Substitutions in a minibinder against a DUF4440 protein

The target is a DUF4440 domain-containing protein from Roseovarius.

Target sequence: MADSVTDAIEARSLEFEAAFNAGDSAAVATLYAPDAAILPPGVTRIDGREKIAAFWAGAIESGLADLDLIAAEVIATGDSALDVGTLTLSAPGENGERVVVAAKYVVHWIQIDGIWHLHRDIWNLGQ

Starting binder sequence: DEEEEDAEEFFEAIRKLAEKLKDAGDDDEWEEVKEFIESLNLSPEMKEQLEKILDRIIKKAKDDDLPFEELIAAVFFAIAIVLAARRQQQQ

Predicted structure:
Amino acid sequence: MADSVTDAIEARSLEFEAAFNAGDSAAVATLYAPDAAILPPGVTRIDGREKIAAFWAGAIESGLADLDLIAAEVIATGDSALDVGTLTLSAPGENGERVVVAAKYVVHWIQIDGIWHLHRDIWNLGQ
Amino acid sequence: DEEEEDAEEFFEAIRKLAEKLKDAGDDDEWEEVKEFIESLNLSPEMKEQLEKILDRIIKKAKDDDLPFEELIAAVFFAIAIVLAARRQQQQ
């Protein structure tokens, strides 16, 4: 039975994982709302799907891979939800080795025409 | 303290590099980018990989008319990840 908001948001997070891990930054951007923003650590916030697609394209081109999102908590009210979780991803290291790092995130989701989209997406390194 | 100061200097250096890359296209500016990359606490292998990644990103931004600044922001995020992971593993 997949009628809970949590289940719907987790399905979208799996779509995010799949798109990122396939290297499809355009598909990643479609999961965001048209007026969404991301807040990556150390940089000024980035607004709008076009710029968000460019950010994720740069991340993929830099060799970030193996994204695994783990939701810990989803709090939903109407067409709005707060999703707090963690993630791991890998990056290129020395001597051809991959390094795995963890981050924690908060995502505000909004529902548009029955479909949940990322609206504000902030993360930083560490668990 | 020393690690905290290094992190602050690193992010400031990244912001300065991003500003220079906005105007990238001239040989003089590319040389400044290369000098900055050489100053990073990365191995020679990683510095070479970074230069190649930046070359690809500049070409992709021009070829696809993409927002260049956001592409570069992602590269610097990736660098920060690698440096953080190495410090954790060396502890």

Every structure and effect described here comes from computational prediction, and none has been measured.

1. Q: Should the A74F mutant bind the target worse than the starting design, our current lead? A: Yes, it is predicted to bind worse. A74, on binder helix 4, sits against target F55, G58 and A59, and with phenylalanine there the binder cannot be placed reliably. The two helices probably lie too close to admit a ring. The lead is unchanged.

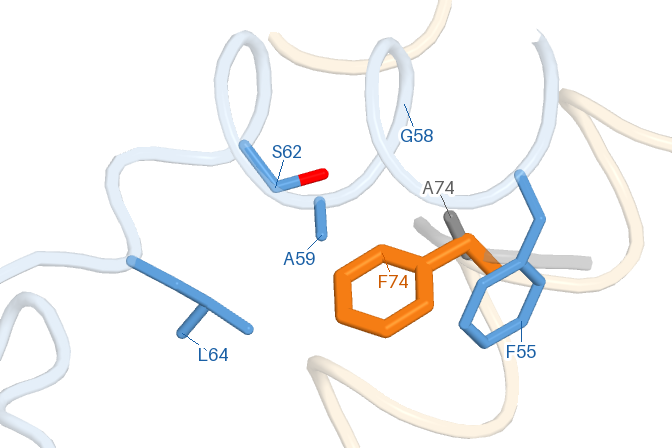
A74F beside target F55, G58 and A59, with the old side chain gray, the new one orange and target residues blue. The close-ups each come from a single predicted structure, whose polar contacts are dashed; the text goes by what most predictions agree on, which may be fewer bonds.

2. Q: Is R56N+P67N+E70Q+A73W a weaker or stronger partner for the target? A: Weaker, the prediction suggests. In the lead, binder R56 forms a salt bridge with target E61, while binder P67, E70 and A73 together cover target V43, I46, K51, A54 and F55. The mutant has no dependable docking. Lost charges or the bulky tryptophan could be responsible, but their effects cannot be separated.

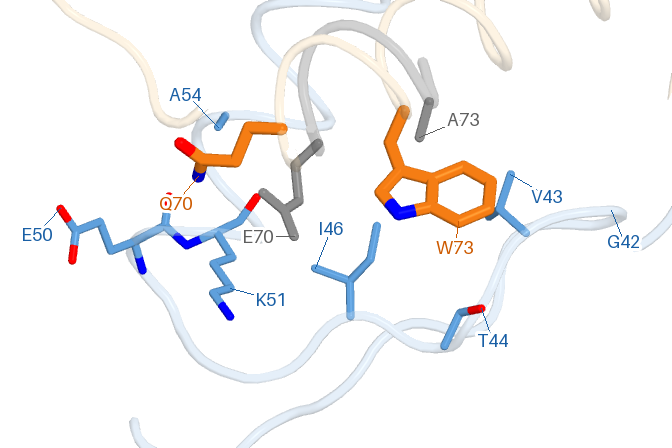
A73W and E70Q laid onto the earlier design's pose, near target V43, I46, K51 and A54.

3. Q: Is A73G enhancing, neutral or detrimental for affinity? A: Neutral, as modelled. Binder A73 rests on target V43 and F55, which glycine only grazes. The methyl group seems to contribute little, though removing it brings no advantage, so alanine stays.

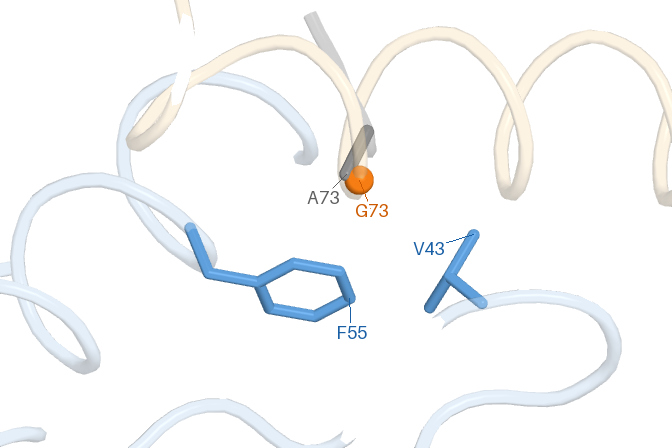
A73G beside target V43 and F55.

4. Q: Imagine a binder that differs from the current lead only by I81L. How would its affinity compare? A: Predicted affinity is roughly unchanged. On binder helix 4, either side chain nestles among target L64, L89, V101 and L125. This hydrophobic patch apparently accepts both isomers, and the lead keeps isoleucine.

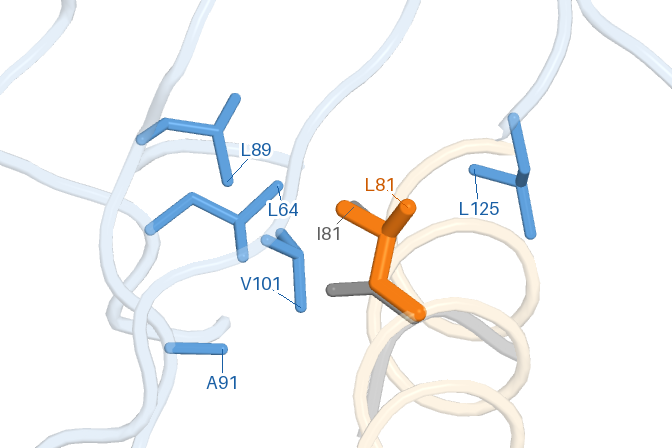
I81L among target L64, L89, V101 and L125.

5. Q: Should we expect L71F+A73G+A74R+R86W to bind worse than the current lead? A: Yes, weaker binding is predicted. In the lead, binder L71, A73 and A74 line the target helix from F55 to A59, and binder R86 pairs with target E94. No trustworthy arrangement emerges for the mutant. A73G was tolerated alone, so suspicion falls on added bulk at 71 and 74 or the loss of the salt bridge.

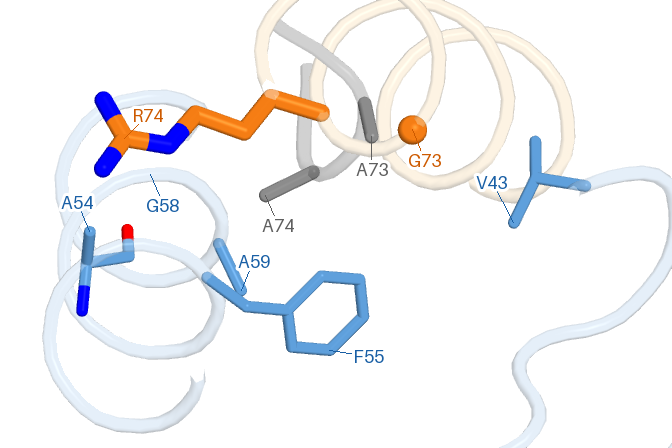
A74R and A73G near target V43, F55, G58 and A59.

6. Q: Does Q49Y make a weaker or stronger partner? A: Far stronger, by prediction. Q49, on binder helix 3, hardly reaches target P92. Tyrosine lies against that proline and hydrogen-bonds to the backbone of target S62, so it plausibly supplies both a flat nonpolar face and a well-placed hydroxyl. Other contacts shift too: binder V82 meets target P92, while binder S43 loses its hydrogen bond to target E94. This mutant becomes the current lead.

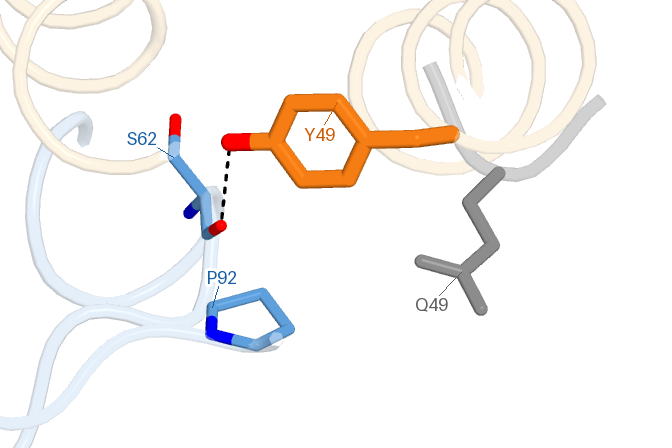
Q49Y beside target S62 and P92.

7. Q: How would you classify I57M+E70D+A74Y+R86V: enhancing, neutral or detrimental? A: Strongly detrimental to computed affinity. Binder residue 57 moves from target G58 to E61. Binder D70 gains a salt bridge with target K51 but gives up I46 and A54, binder Y74 loses target A59, and binder V86 cannot keep the salt bridge to target E94. Crowding at 74 would fit the A74F result, although any of these substitutions may contribute. None is kept.

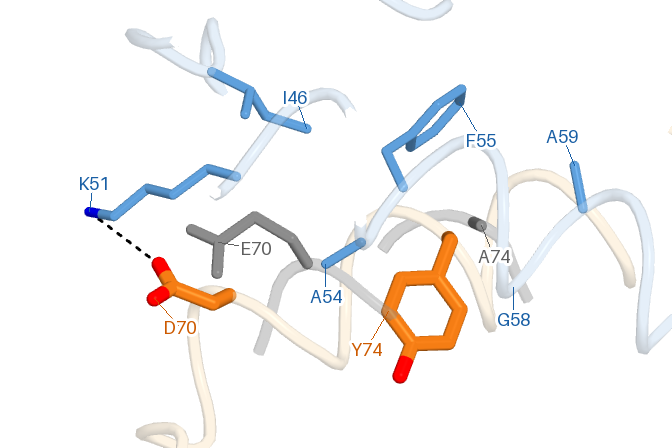
A74Y and E70D near target I46, K51, A54, F55, G58 and A59.

8. Q: Suppose the only change to the current lead is E70A. What happens to affinity? A: It is predicted to fall. Binder E70 lies against target I46, K51 and A54; alanine keeps these neighbours and adds target F55, so local packing does not explain the drop. Losing a negative charge near the lysine may matter, as may the disappearance of the hydrogen bond from binder Y49 to target S62. Glutamate stays.

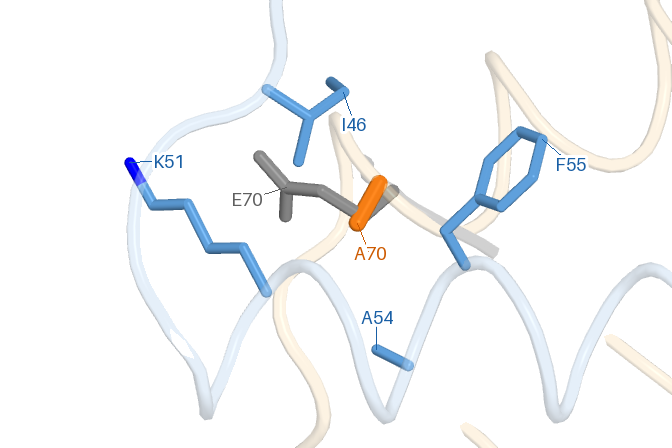
E70A beside target I46, K51, A54 and F55.

9. Q: As we decide what to keep, should A84W bind worse than the current lead? A: Yes, its modelled binding is worse. A84, on binder helix 4, only skims target V101 and L125, and tryptophan presses against both. However, binder Q88 loses target V99 and its hydrogen bond to the V100 backbone, and binder Q89 loses target G93. The ring may gain its contacts by displacing the end of the helix, and it is not retained.

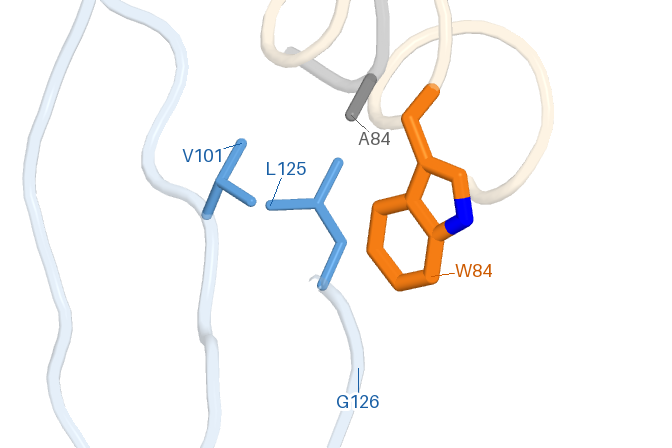
A84W beside target V101, L125 and G126.

10. Q: Is the I81M mutant a weaker or stronger partner? A: Stronger, according to the prediction. In the current lead, binder I81 touches target L64, V101 and L125. Methionine keeps these and also reaches target L89, while binder E45 settles against target E94. Since leucine made no difference earlier, a longer, flexible, unbranched chain may simply fit this patch better. I81M joins Y49 in the lead.

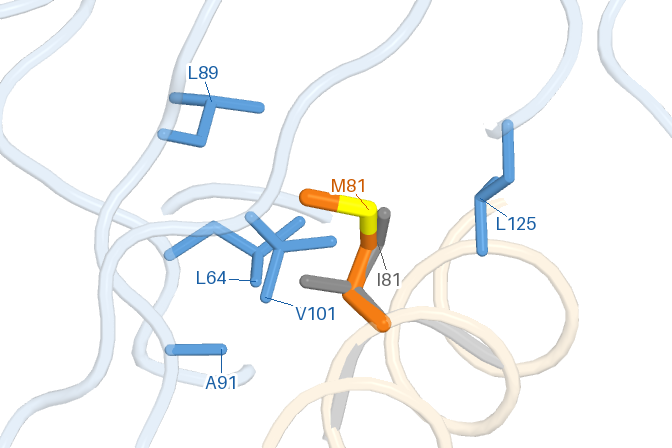
I81M among target L64, L89, V101 and L125.

11. Q: Is I53Y+A73Y+A74V+F77L enhancing, neutral or detrimental? A: Severely detrimental to predicted binding. In the lead, binder I53 meets target S62, binder A73 and A74 sit close to the target surface, and binder F77 fits among target P41, F55, L64, L89, W123 and L125. The mutant finds no convincing placement. Shrinking a central aromatic while enlarging the others probably spoils the fit, but no single substitution can be blamed.

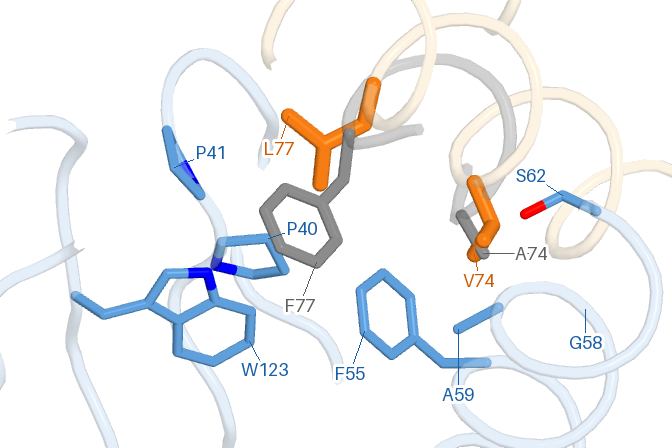
F77L and A74V near target P41, F55, G58, A59 and W123.

12. Q: Picture the current lead with A80Y alone. How would its affinity compare? A: Computed affinity is comparable. A80, on binder helix 4, scarcely meets target L125, whereas tyrosine rests on target P41 and L125. There seems to be room for a ring, but the added contact brings no clear benefit, so alanine remains.

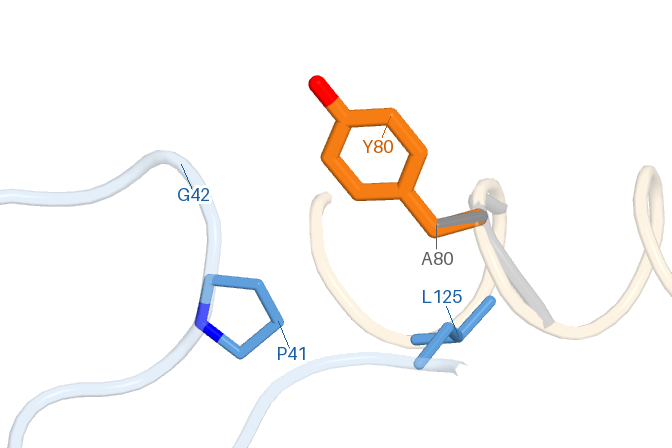
A80Y beside target P41, G42 and L125.

13. Q: Should A18Q+A74G+F76L+A78H bind worse than the current lead? A: No, it is predicted to bind better. Binder A78 touches only target L64; histidine also meets target S62 and P92, hydrogen-bonding to the serine and to the proline backbone. On binder helix 1, Q18 reaches target V43 and hydrogen-bonds to the T44 backbone, where alanine made no lasting contact. Binder G74 draws back from target F55, G58 and A59, and binder L76 from target V43. The new polar contacts may outweigh the lighter packing, but credit belongs to the whole set, which enters the lead.

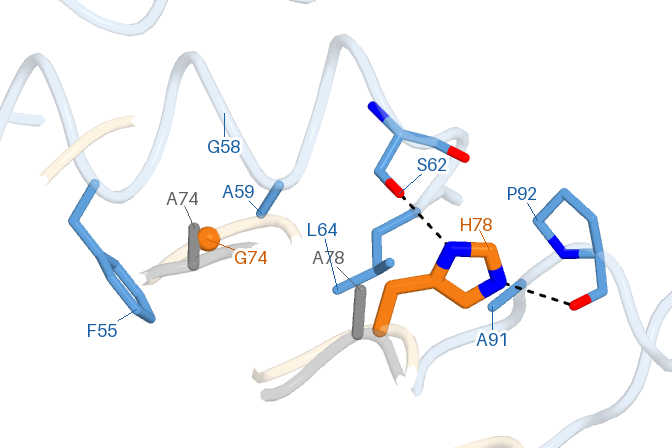
A78H and A74G near target F55, G58, A59, S62, L64 and P92.

14. Q: Is F11S+M46A+K60Y+V82K a weaker or stronger partner? A: Much weaker, as computed. Binder F11 covers target G42, and binder M46 covers target G93 and E94; their smaller replacements largely abandon these loops. Binder Y60 gains packing against target E61, and binder K82 trades target E94 for a hydrogen bond to the P92 backbone. Lost nonpolar cover is a plausible cause, though it is not tested alone.

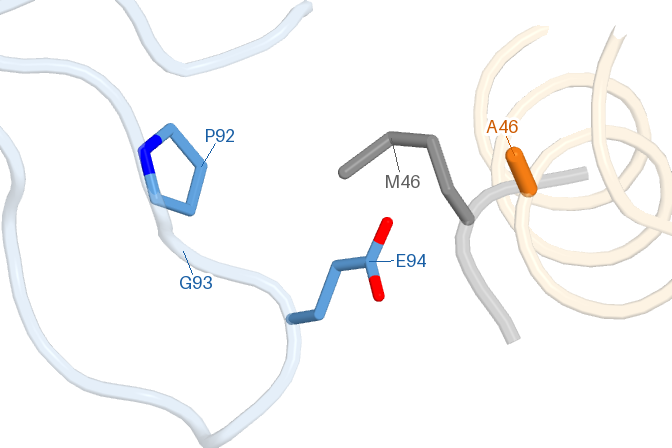
M46A beside target P92, G93 and E94.

15. Q: Would you call S43K+R56H+H78N+A84W enhancing, neutral or detrimental? A: Detrimental, in the prediction. Binder H56 loses arginine's salt bridge and hydrogen bond to target E61, and binder N78 holds target S62 and L64 but releases P92. Binder K43 adds a hydrogen bond to target N95, and binder W84 spreads over target V101, L125 and G126. Because A84W was unfavorable alone, the lost contacts need not be the whole explanation.

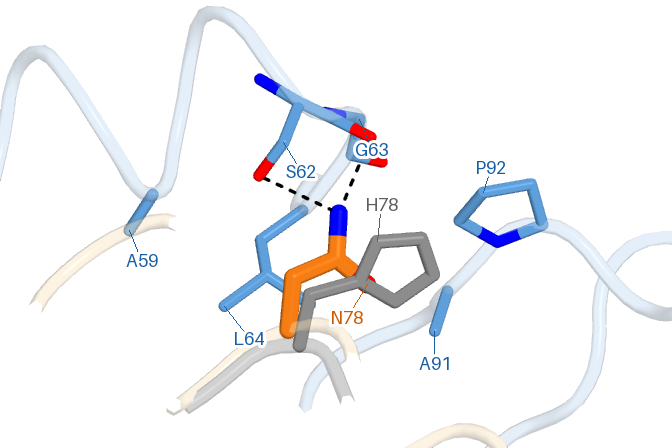
H78N beside target S62, L64 and P92.

16. Q: Imagine the current lead carrying Y49D+P67S+E70A+H78G. How would its affinity compare? A: It is expected to be far lower. Binder D49 and G78 give up the hydrogen bonds and packing around target S62 and P92. Binder S67 merely brushes target K51 and A54, and binder A70 retains only target K51. The drop is consistent with the individual results at 49 and 70, though each substitution's share is unknown. The lead stands.

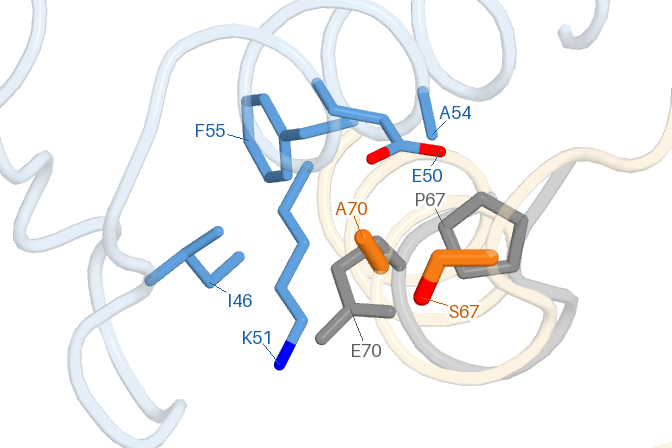
E70A and P67S near target I46, K51 and A54.

The best design overall carries A18Q+Q49Y+A74G+F76L+A78H+I81M and is predicted to bind far better than the start.

Final binder sequence: DEEEEDAEEFFEAIRKLQEKLKDAGDDDEWEEVKEFIESLNLSPEMKEYLEKILDRIIKKAKDDDLPFEELIAGVLFHIAMVLAARRQQQQ

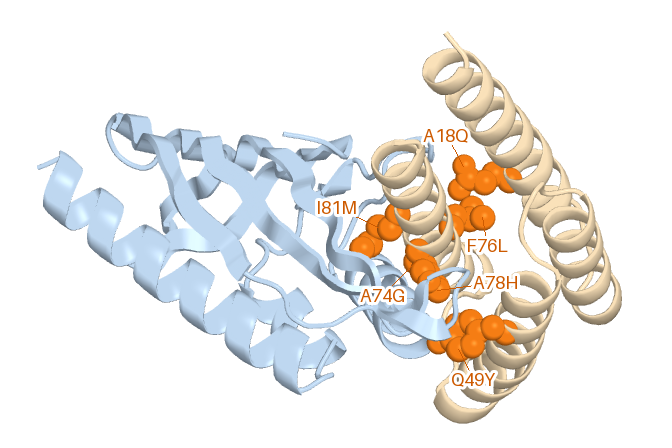
The final complex, with the target pale blue, the binder pale orange and side chains that differ from the start as orange spheres.

What, then, does this target want? The predictions favor a hydrophobic centre on binder helix 4, with F77 against target F55, L64 and W123, and a flexible methionine at 81 among target L64, L89, V101 and L125. Around target S62 and P92, they favor rings that can also hydrogen-bond. Binder Y49 is the clearest case, while binder H78, like Q18 near target T44, is supported only as part of a group. Glutamate is preferred to alanine at binder position 70. Combined substitutions also suggest, less firmly, keeping binder F11 and M46 on the target loops, and the salt bridges from binder R56 and R86 to target E61 and E94.

The predictions favor alanine or glycine at binder position 74, facing target G58, and argue against bulk there, tryptophan at 84 and stripping the contacts at 49 and 78. Extra contact alone, as with tyrosine at 80, need not improve predicted binding.